Nanobody substitutions at a strand edge of FliW

A loop methionine stands out at this site on FliW, a flagellar assembly factor from Acidobacteriota. It lies beside a glutamine and near an exposed strand edge. The binder is a nanobody, numbered sequentially along its chain. Structures and binding effects here all come from computation, and none is an experimental result.

Target sequence: MIKVPSITFGDIEIDDHKVYQFDKGIPGLRGIHKYAIVEAEDTEPVKWLQALEPPYITLMMLDPAIVDSDYSVNLTDEHLKILGNPTMQEVFLMVLIVVPEDAHNMTANLLAPLVFNLAARKALQVVVEGSPEMLRVKVIKD

Starting nanobody: QVQLQESGGGLVQAGGSLRLSCAASGSTSSIEGMGWYRQAPGKQREFVAISKIRNKIYAGSVKGRFTISRDNAKNTVYLQMNSLEPEDTAVYYCNVHVGGEEYWGQGTQVTVSA

The predicted pose of the binder on its target:
Amino acid sequence: MIKVPSITFGDIEIDDHKVYQFDKGIPGLRGIHKYAIVEAEDTEPVKWLQALEPPYITLMMLDPAIVDSDYSVNLTDEHLKILGNPTMQEVFLMVLIVVPEDAHNMTANLLAPLVFNLAARKALQVVVEGSPEMLRVKVIKD
Amino acid sequence: QVQLQESGGGLVQAGGSLRLSCAASGSTSSIEGMGWYRQAPGKQREFVAISKIRNKIYAGSVKGRFTISRDNAKNTVYLQMNSLEPEDTAVYYCNVHVGGEEYWGQGTQVTVSA
Repeated sequence: MIKVPSITFGDIEIDDHKVYQFDKGIPGLRGIHKYAIVEAEDTEPVKWLQALEPPYITLMMLDPAIVDSDYSVNLTDEHLKILGNPTMQEVFLMVLIVVPEDAHNMTANLLAPLVFNLAARKALQVVVEGSPEMLRVKVIKD
Repeated sequence: QVQLQESGGGLVQAGGSLRLSCAASGSTSSIEGMGWYRQAPGKQREFVAISKIRNKIYAGSVKGRFTISRDNAKNTVYLQMNSLEPEDTAVYYCNVHVGGEEYWGQGTQVTVSA
């Protein structure tokens, strides 16, 4: 168990075996390489990506299928090497979201998905080709 | 047990198209993923595309040219291959995941002539 002074959750404990290694970090947060996924019942279906290193920030994310049921990603050989050469069943995607004060207006970044290898516990943020509108896609459609 | 029947391979000129199919039969009550790998002569088998329950993932080398789709009623996965290049020449293998088990087809030859 790892003790984490989460900015969002206070003092929490994370199972060592649930730590994801971001060898390349996340753009804008390149000094942080260890994260865990935290779920809070009252914020489903939102998942929280908890940094396990200072400043212990938290990012919010969703399954991209909730936003776009036809969402797909191209992964290069270099991406696959960084992910630990996964079997593709072990790979899952998440997208970062921004939740404003009125949660009805939350948006997702479909241009830069997070790719996770469940077995090797490695992860990577991948920048994909797409239109600028994909940077802030509305999650809740009217 | 799961049996896989692949079809749709053949010879095509560069720039042409082919559509591969793979039908799964047997104990198929909860297919987790269906996809395609390929193996060119003298090379290791490489990932091409997979259709998971919620997501599709493609190899970078087939970006914009290949499209994977599924017909869940028929337990069949398709690979639409457009703008084919000689470098796409390979044996294409269907790969299916059911109940934590992995199944492979016999392979179908795709040959792209210049």

In the starting model, the nanobody's Phe47, Ile50 and Ile57 gather around that methionine, FliW Met88. The nanobody's Lys56 to Gly60, running from CDR2 into the framework, make backbone hydrogen bonds with FliW Val73 to Leu75. Its Arg54 and Lys63 form salt bridges with FliW Asp63 and Glu129, respectively. Each trial modifies the template, meaning the best design so far, and is compared with it. All substitutions are in the nanobody.

The first trial changes lysine 52 to leucine and isoleucine 57 to leucine, both in CDR2, and ranks far worse. In the template, Lys52 hydrogen bonds to the backbone of FliW Met88, Gln89 and Val91, while Ile57 rests against FliW Leu75, Met88 and Val91. The variant has no reliable placement, so the loss cannot be assigned to either substitution.

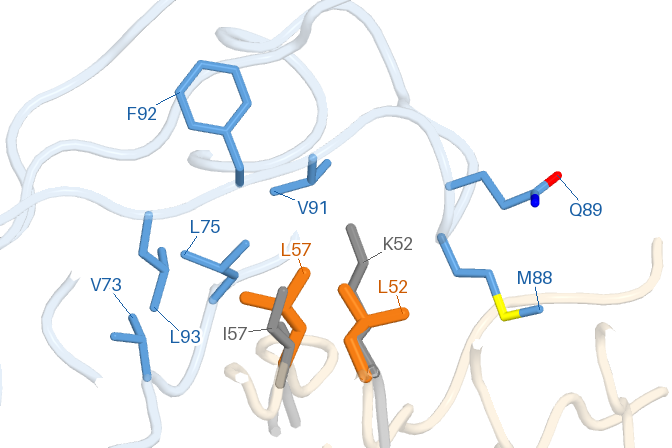
Lysine 52 to leucine and isoleucine 57 to leucine near FliW Leu75, Met88, Gln89 and Val91, with old side chains gray, new ones orange and target residues blue. Only one of the repeated predictions is pictured each time, with dashes for its possible hydrogen bonds; some don't hold up in repeat predictions, and the text doesn't count them.

With histidine 97 to asparagine, in CDR3, predicted affinity rises. Both side chains lie against FliW Gln89, so the contacts do not explain the gain, though the smaller residue may fit more easily. This design becomes the template.

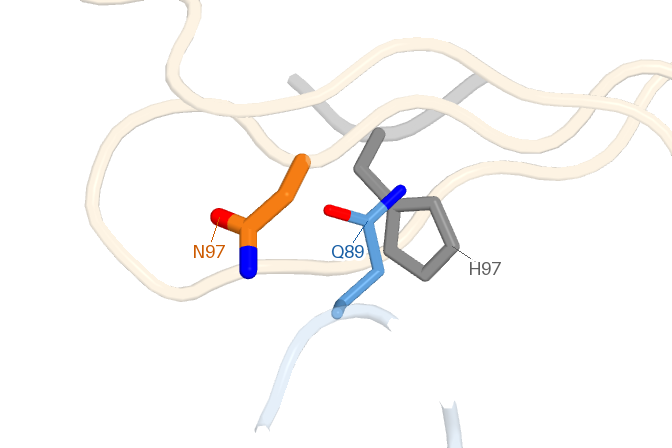
Histidine 97 to asparagine beside FliW Gln89.

Isoleucine 57 to glycine ranks far worse. In the template, Ile57 nestles among FliW Leu75, Met88, Val91 and Leu93, and without it the model finds no dependable binding position. Glycine probably leaves this hydrophobic patch uncovered and loosens the CDR2 strand.

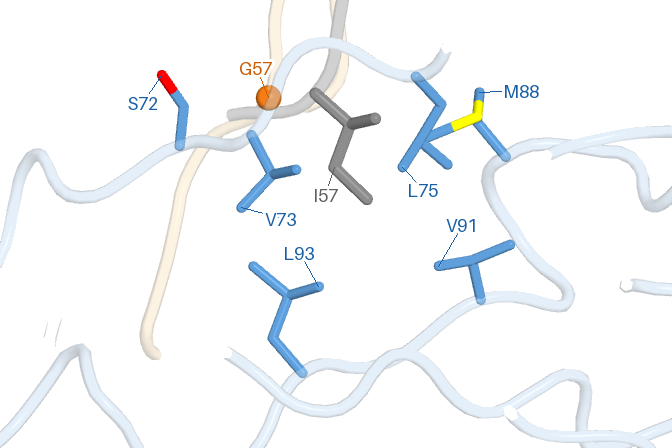
Isoleucine 57 to glycine among FliW Leu75, Met88, Val91 and Leu93.

Glutamate 32 to asparagine, in CDR1, together with lysine 52 to leucine, ranks better. Position 32 has no consistent contact with FliW before or after. Leu52 gives up the lysine's hydrogen bonds to the backbone of FliW Gln89 and Val91, and only grazes those residues and Met88. The contacts offer no explanation, and neither substitution can be credited alone. Leucine is evidently tolerated here, which casts suspicion on Leu57 in the first trial, although the backgrounds differ. The template now carries Asn32, Leu52 and Asn97.

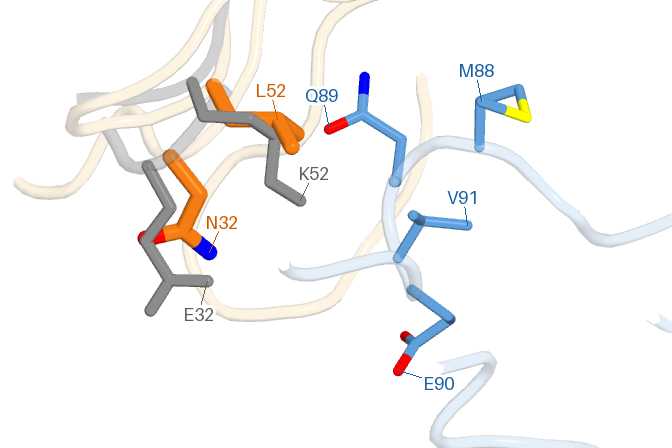
Glutamate 32 to asparagine and lysine 52 to leucine, with FliW Met88, Gln89, Glu90 and Val91.

Predicted affinity falls sharply with lysine 56 to arginine plus isoleucine 57 to threonine. The variant cannot be placed with confidence. Lys56 in the template bonds to FliW Val73 through its backbone, which arginine could also do. The likelier cause is threonine, smaller and more polar than the isoleucine that covers FliW's hydrophobic patch, but this trial does not separate them.

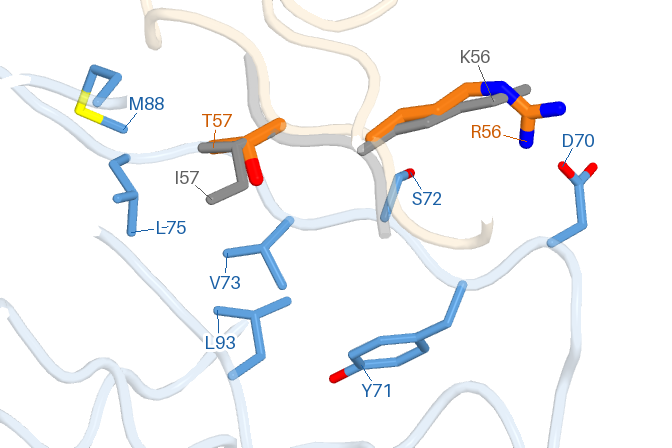
Lysine 56 to arginine and isoleucine 57 to threonine, laid onto the earlier design's pose near FliW Ser72, Val73, Leu75 and Met88.

Arginine 54 to alanine with lysine 56 to tyrosine also ranks far worse, and its pose is uncertain. Arg54, in CDR2, lies against FliW Ala65 and forms the salt bridge with Asp63, which alanine cannot supply. That loss is a plausible cause, though a bulky ring at position 56, beside the paired backbones, may contribute.

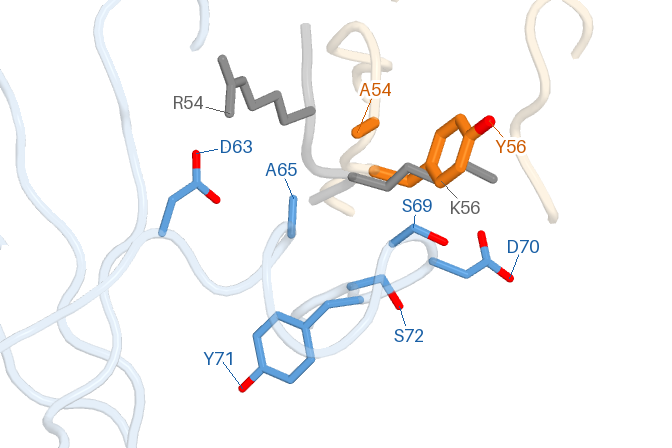
Arginine 54 to alanine and lysine 56 to tyrosine, laid onto the earlier design's pose near FliW Asp63, Ala65, Tyr71 and Ser72.

For alanine 59 to phenylalanine, in CDR2, predicted affinity falls. The ring reaches FliW Asp77 and Leu80, but the alanine's backbone hydrogen bond to FliW Asn74 disappears. So do the hydrogen bond from the nanobody's Asn55 to FliW Asp63 and the salt bridge from its Lys63 to FliW Glu129. Accommodating the ring seems to shift the nanobody, costing more than the added packing returns.

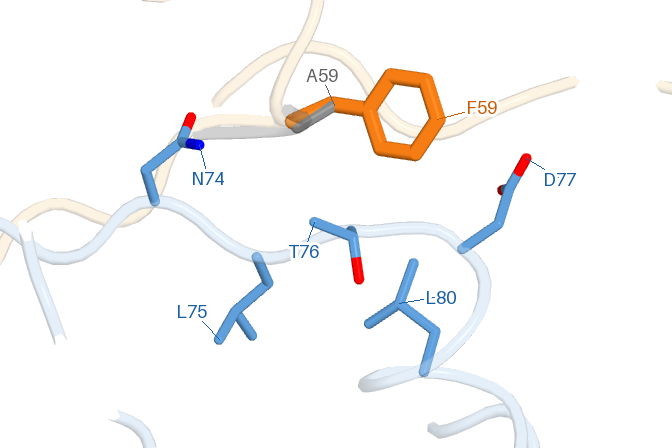
Alanine 59 to phenylalanine near FliW Asn74, Asp77 and Leu80.

Glycine 33 to threonine, in CDR1, ranks far worse. The backbone of Gly33 hydrogen bonds to FliW Gln89, whereas threonine merely brushes that residue. A side chain here may block the close approach or alter the backbone shape that the bond needs.

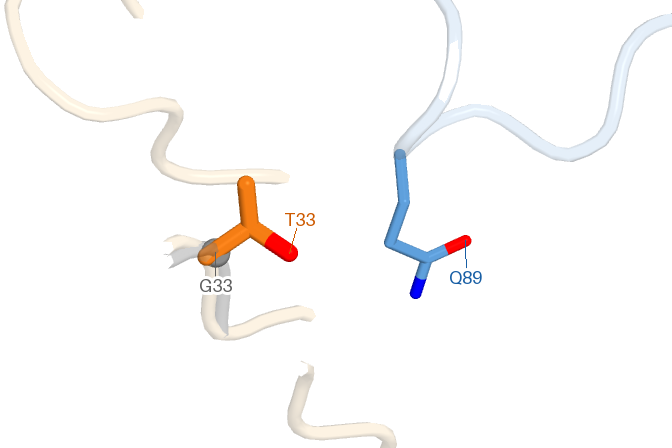
Glycine 33 to threonine beside FliW Gln89.

Leucine 52 to glycine brings a large fall in predicted affinity. The leucine's light contact with FliW Met88, Gln89 and Val91 gives way to a faint one with FliW Ile7, and the nanobody's Asn55 loses its hydrogen bond to FliW Asp63. This suggests a displaced pose. A long side chain at position 52, whether lysine or leucine, may help hold CDR2 in shape.

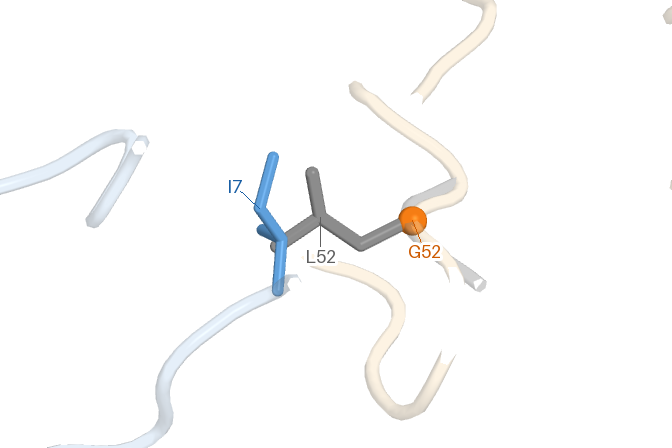
Leucine 52 to glycine near FliW Ile7, with the old binder laid onto the new pose.

Asparagine 55 to aspartate, in CDR2, ranks far worse. Both residues touch FliW Leu93, but asparagine hydrogen bonds to FliW Asp63, while aspartate sets a negative charge next to it. Since the side chains are nearly the same shape, repulsion and the lost hydrogen bond are the likely reasons.

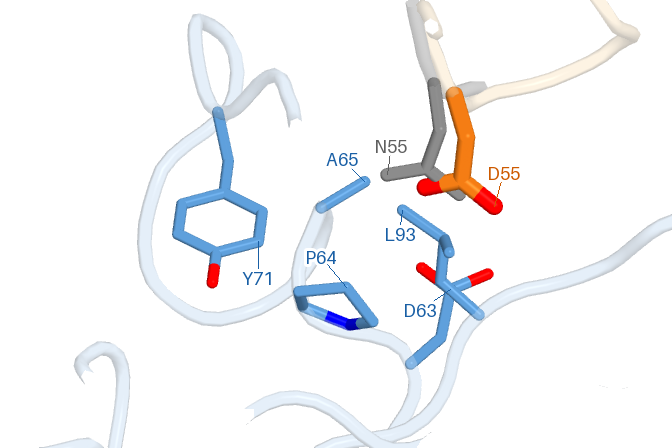
Asparagine 55 to aspartate near FliW Asp63, Ala65 and Leu93.

Predicted affinity falls steeply when glycine 33 to leucine is combined with asparagine 97 to histidine. Both template residues meet FliW Gln89, and the variant yields no trustworthy pose. Histidine is the less favored residue in the second trial, yet the starting design docks with it. Crowding by Leu33 is therefore the stronger suspect, in keeping with the threonine result.

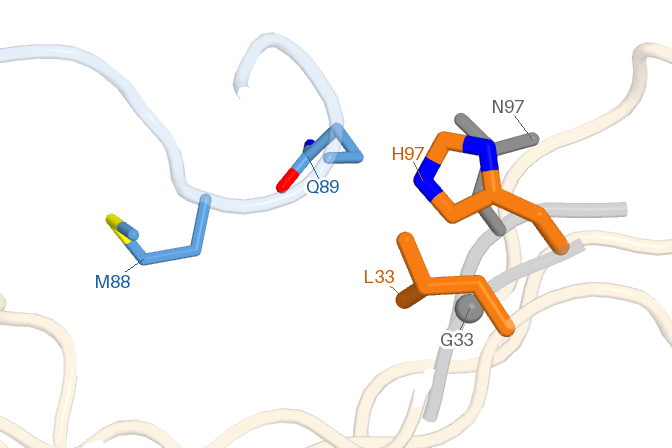
Glycine 33 to leucine and asparagine 97 to histidine near FliW Met88 and Gln89.

Tyrosine 58 to isoleucine, in CDR2, ranks worse. Backbone pairing with FliW Val73 and Leu75 survives, but the ring's packing against FliW Ser72 and Asn74 is lost. The backbone hydrogen bond to FliW Asn74 moves from nanobody position 59 to 58. The nanobody's Lys56 gains contacts with FliW Tyr71 and Ser72, and its Lys63 settles against FliW Glu129. These adjustments apparently do not make up for a flat ring lying over the strand.

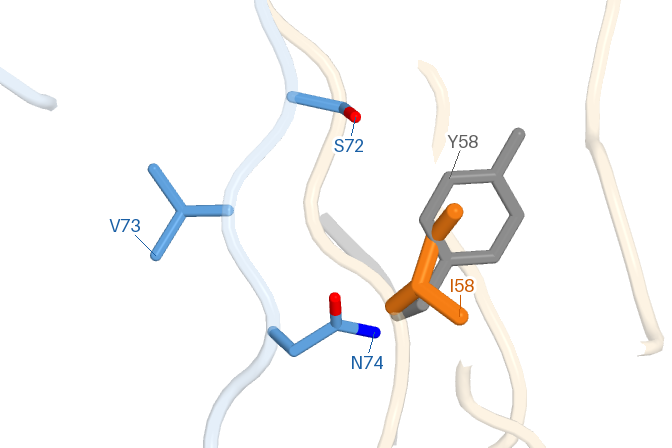
Tyrosine 58 to isoleucine over FliW Ser72, Val73 and Asn74.

Asparagine 97 to leucine leaves predicted affinity about the same, and the template keeps asparagine. Leucine sits against FliW Gln89 as asparagine does. Given the lower ranking of histidine, size or shape may matter more than polarity here.

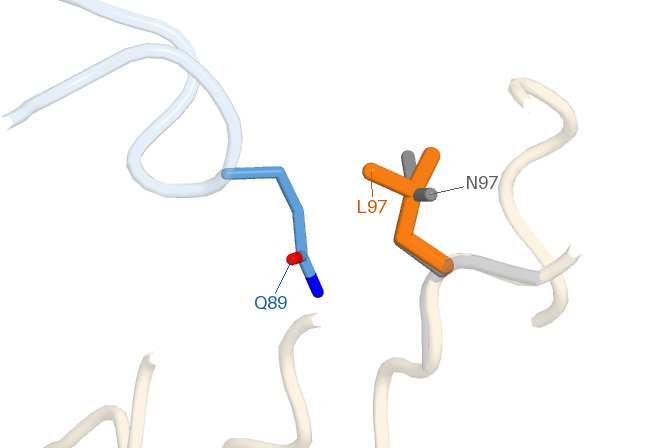
Asparagine 97 to leucine beside FliW Gln89.

Leucine 52 to asparagine with lysine 56 to asparagine ranks far worse. The template's light contact from Leu52 to the FliW Met88 region and its backbone bond from Lys56 to FliW Val73 have no confident counterpart in the variant. Short polar side chains may support CDR2 poorly, but either substitution could be responsible.

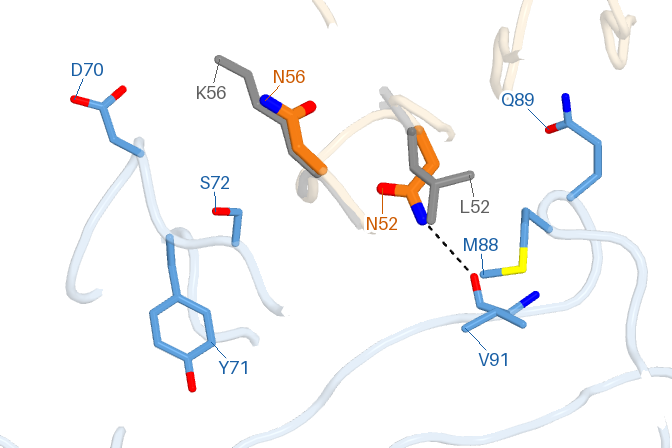
Leucine 52 to asparagine and lysine 56 to asparagine near FliW Tyr71, Ser72, Met88 and Val91.

With arginine 54 to lysine and tyrosine 58 to glutamine, predicted affinity falls a long way. Lys54 keeps the positive charge but loses the salt bridge to FliW Asp63, and only skims FliW Ala65 and Ser69. Gln58 keeps the backbone pairing and trades the ring's packing for a hydrogen bond to FliW Ser72, which the nanobody's Lys56 now also touches. The missing bridge and the missing ring could both contribute.

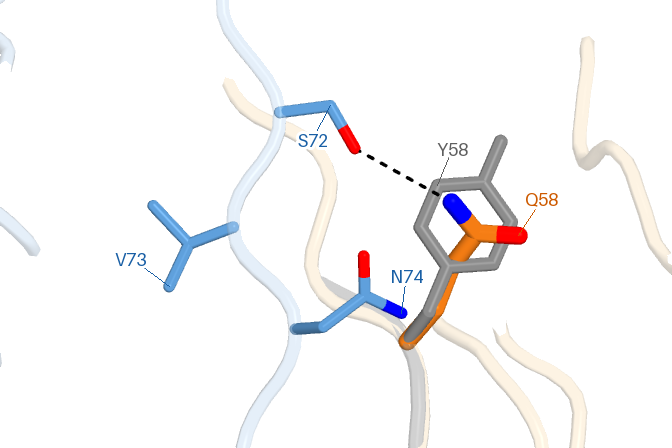
Tyrosine 58 to glutamine over FliW Ser72, Val73 and Asn74.

Tyrosine 58 to phenylalanine ranks about level with the template, which keeps tyrosine. Phenylalanine retains the backbone pairing and the packing against FliW Ser72, though not against Asn74. Alongside the isoleucine result, this suggests that the ring matters and the hydroxyl adds little.

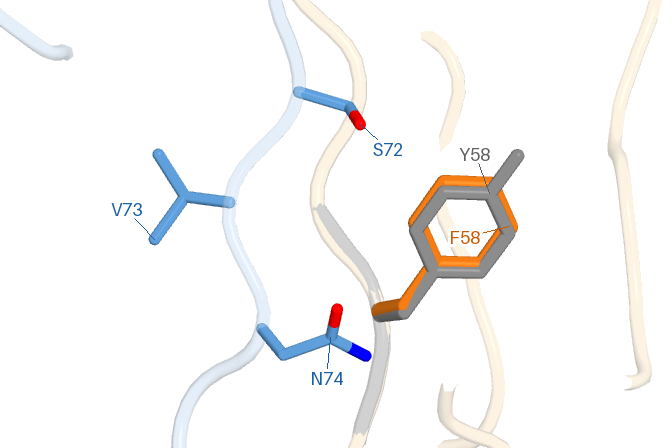
Tyrosine 58 to phenylalanine over FliW Ser72, Val73 and Asn74.

The best design overall comes from the fourth trial and carries glutamate 32 to asparagine, lysine 52 to leucine and histidine 97 to asparagine. It ranks far better than the starting nanobody, and its interface is predicted with confidence.

Final nanobody: QVQLQESGGGLVQAGGSLRLSCAASGSTSSINGMGWYRQAPGKQREFVAISLIRNKIYAGSVKGRFTISRDNAKNTVYLQMNSLEPEDTAVYYCNVNVGGEEYWGQGTQVTVSA

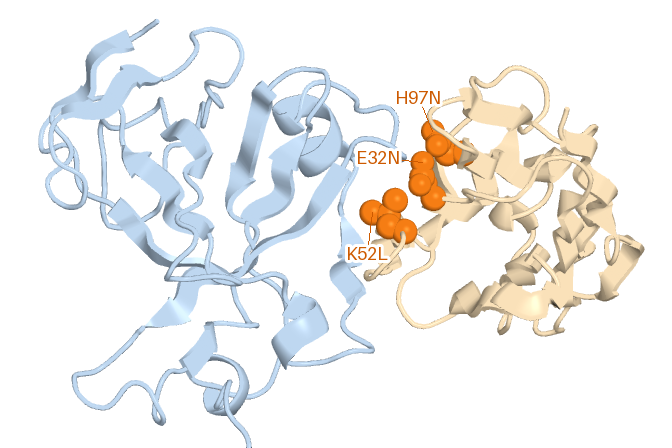
The final complex, with FliW pale blue, the nanobody pale orange and the side chains that differ from the start as orange spheres.

Against FliW, the predictions favor a binder that pairs its backbone with the target's Val73 to Leu75 and covers the hydrophobic patch around Met88. In this nanobody, that means isoleucine at 57, supported by the untested Phe47 and Ile50, with an aromatic ring at 58 and a small residue at 59. FliW Asp63 is best met by the nanobody's Asn55 and Arg54, though the arginine is only ever replaced alongside another substitution. Around FliW Gln89, the models favor glycine at nanobody position 33 and asparagine or leucine at 97, with leucine at 52 kept together with asparagine at 32. They disfavor glycine at 52 or 57, added bulk at 33 or 59, loss of the ring at 58, and a negative charge facing FliW Asp63.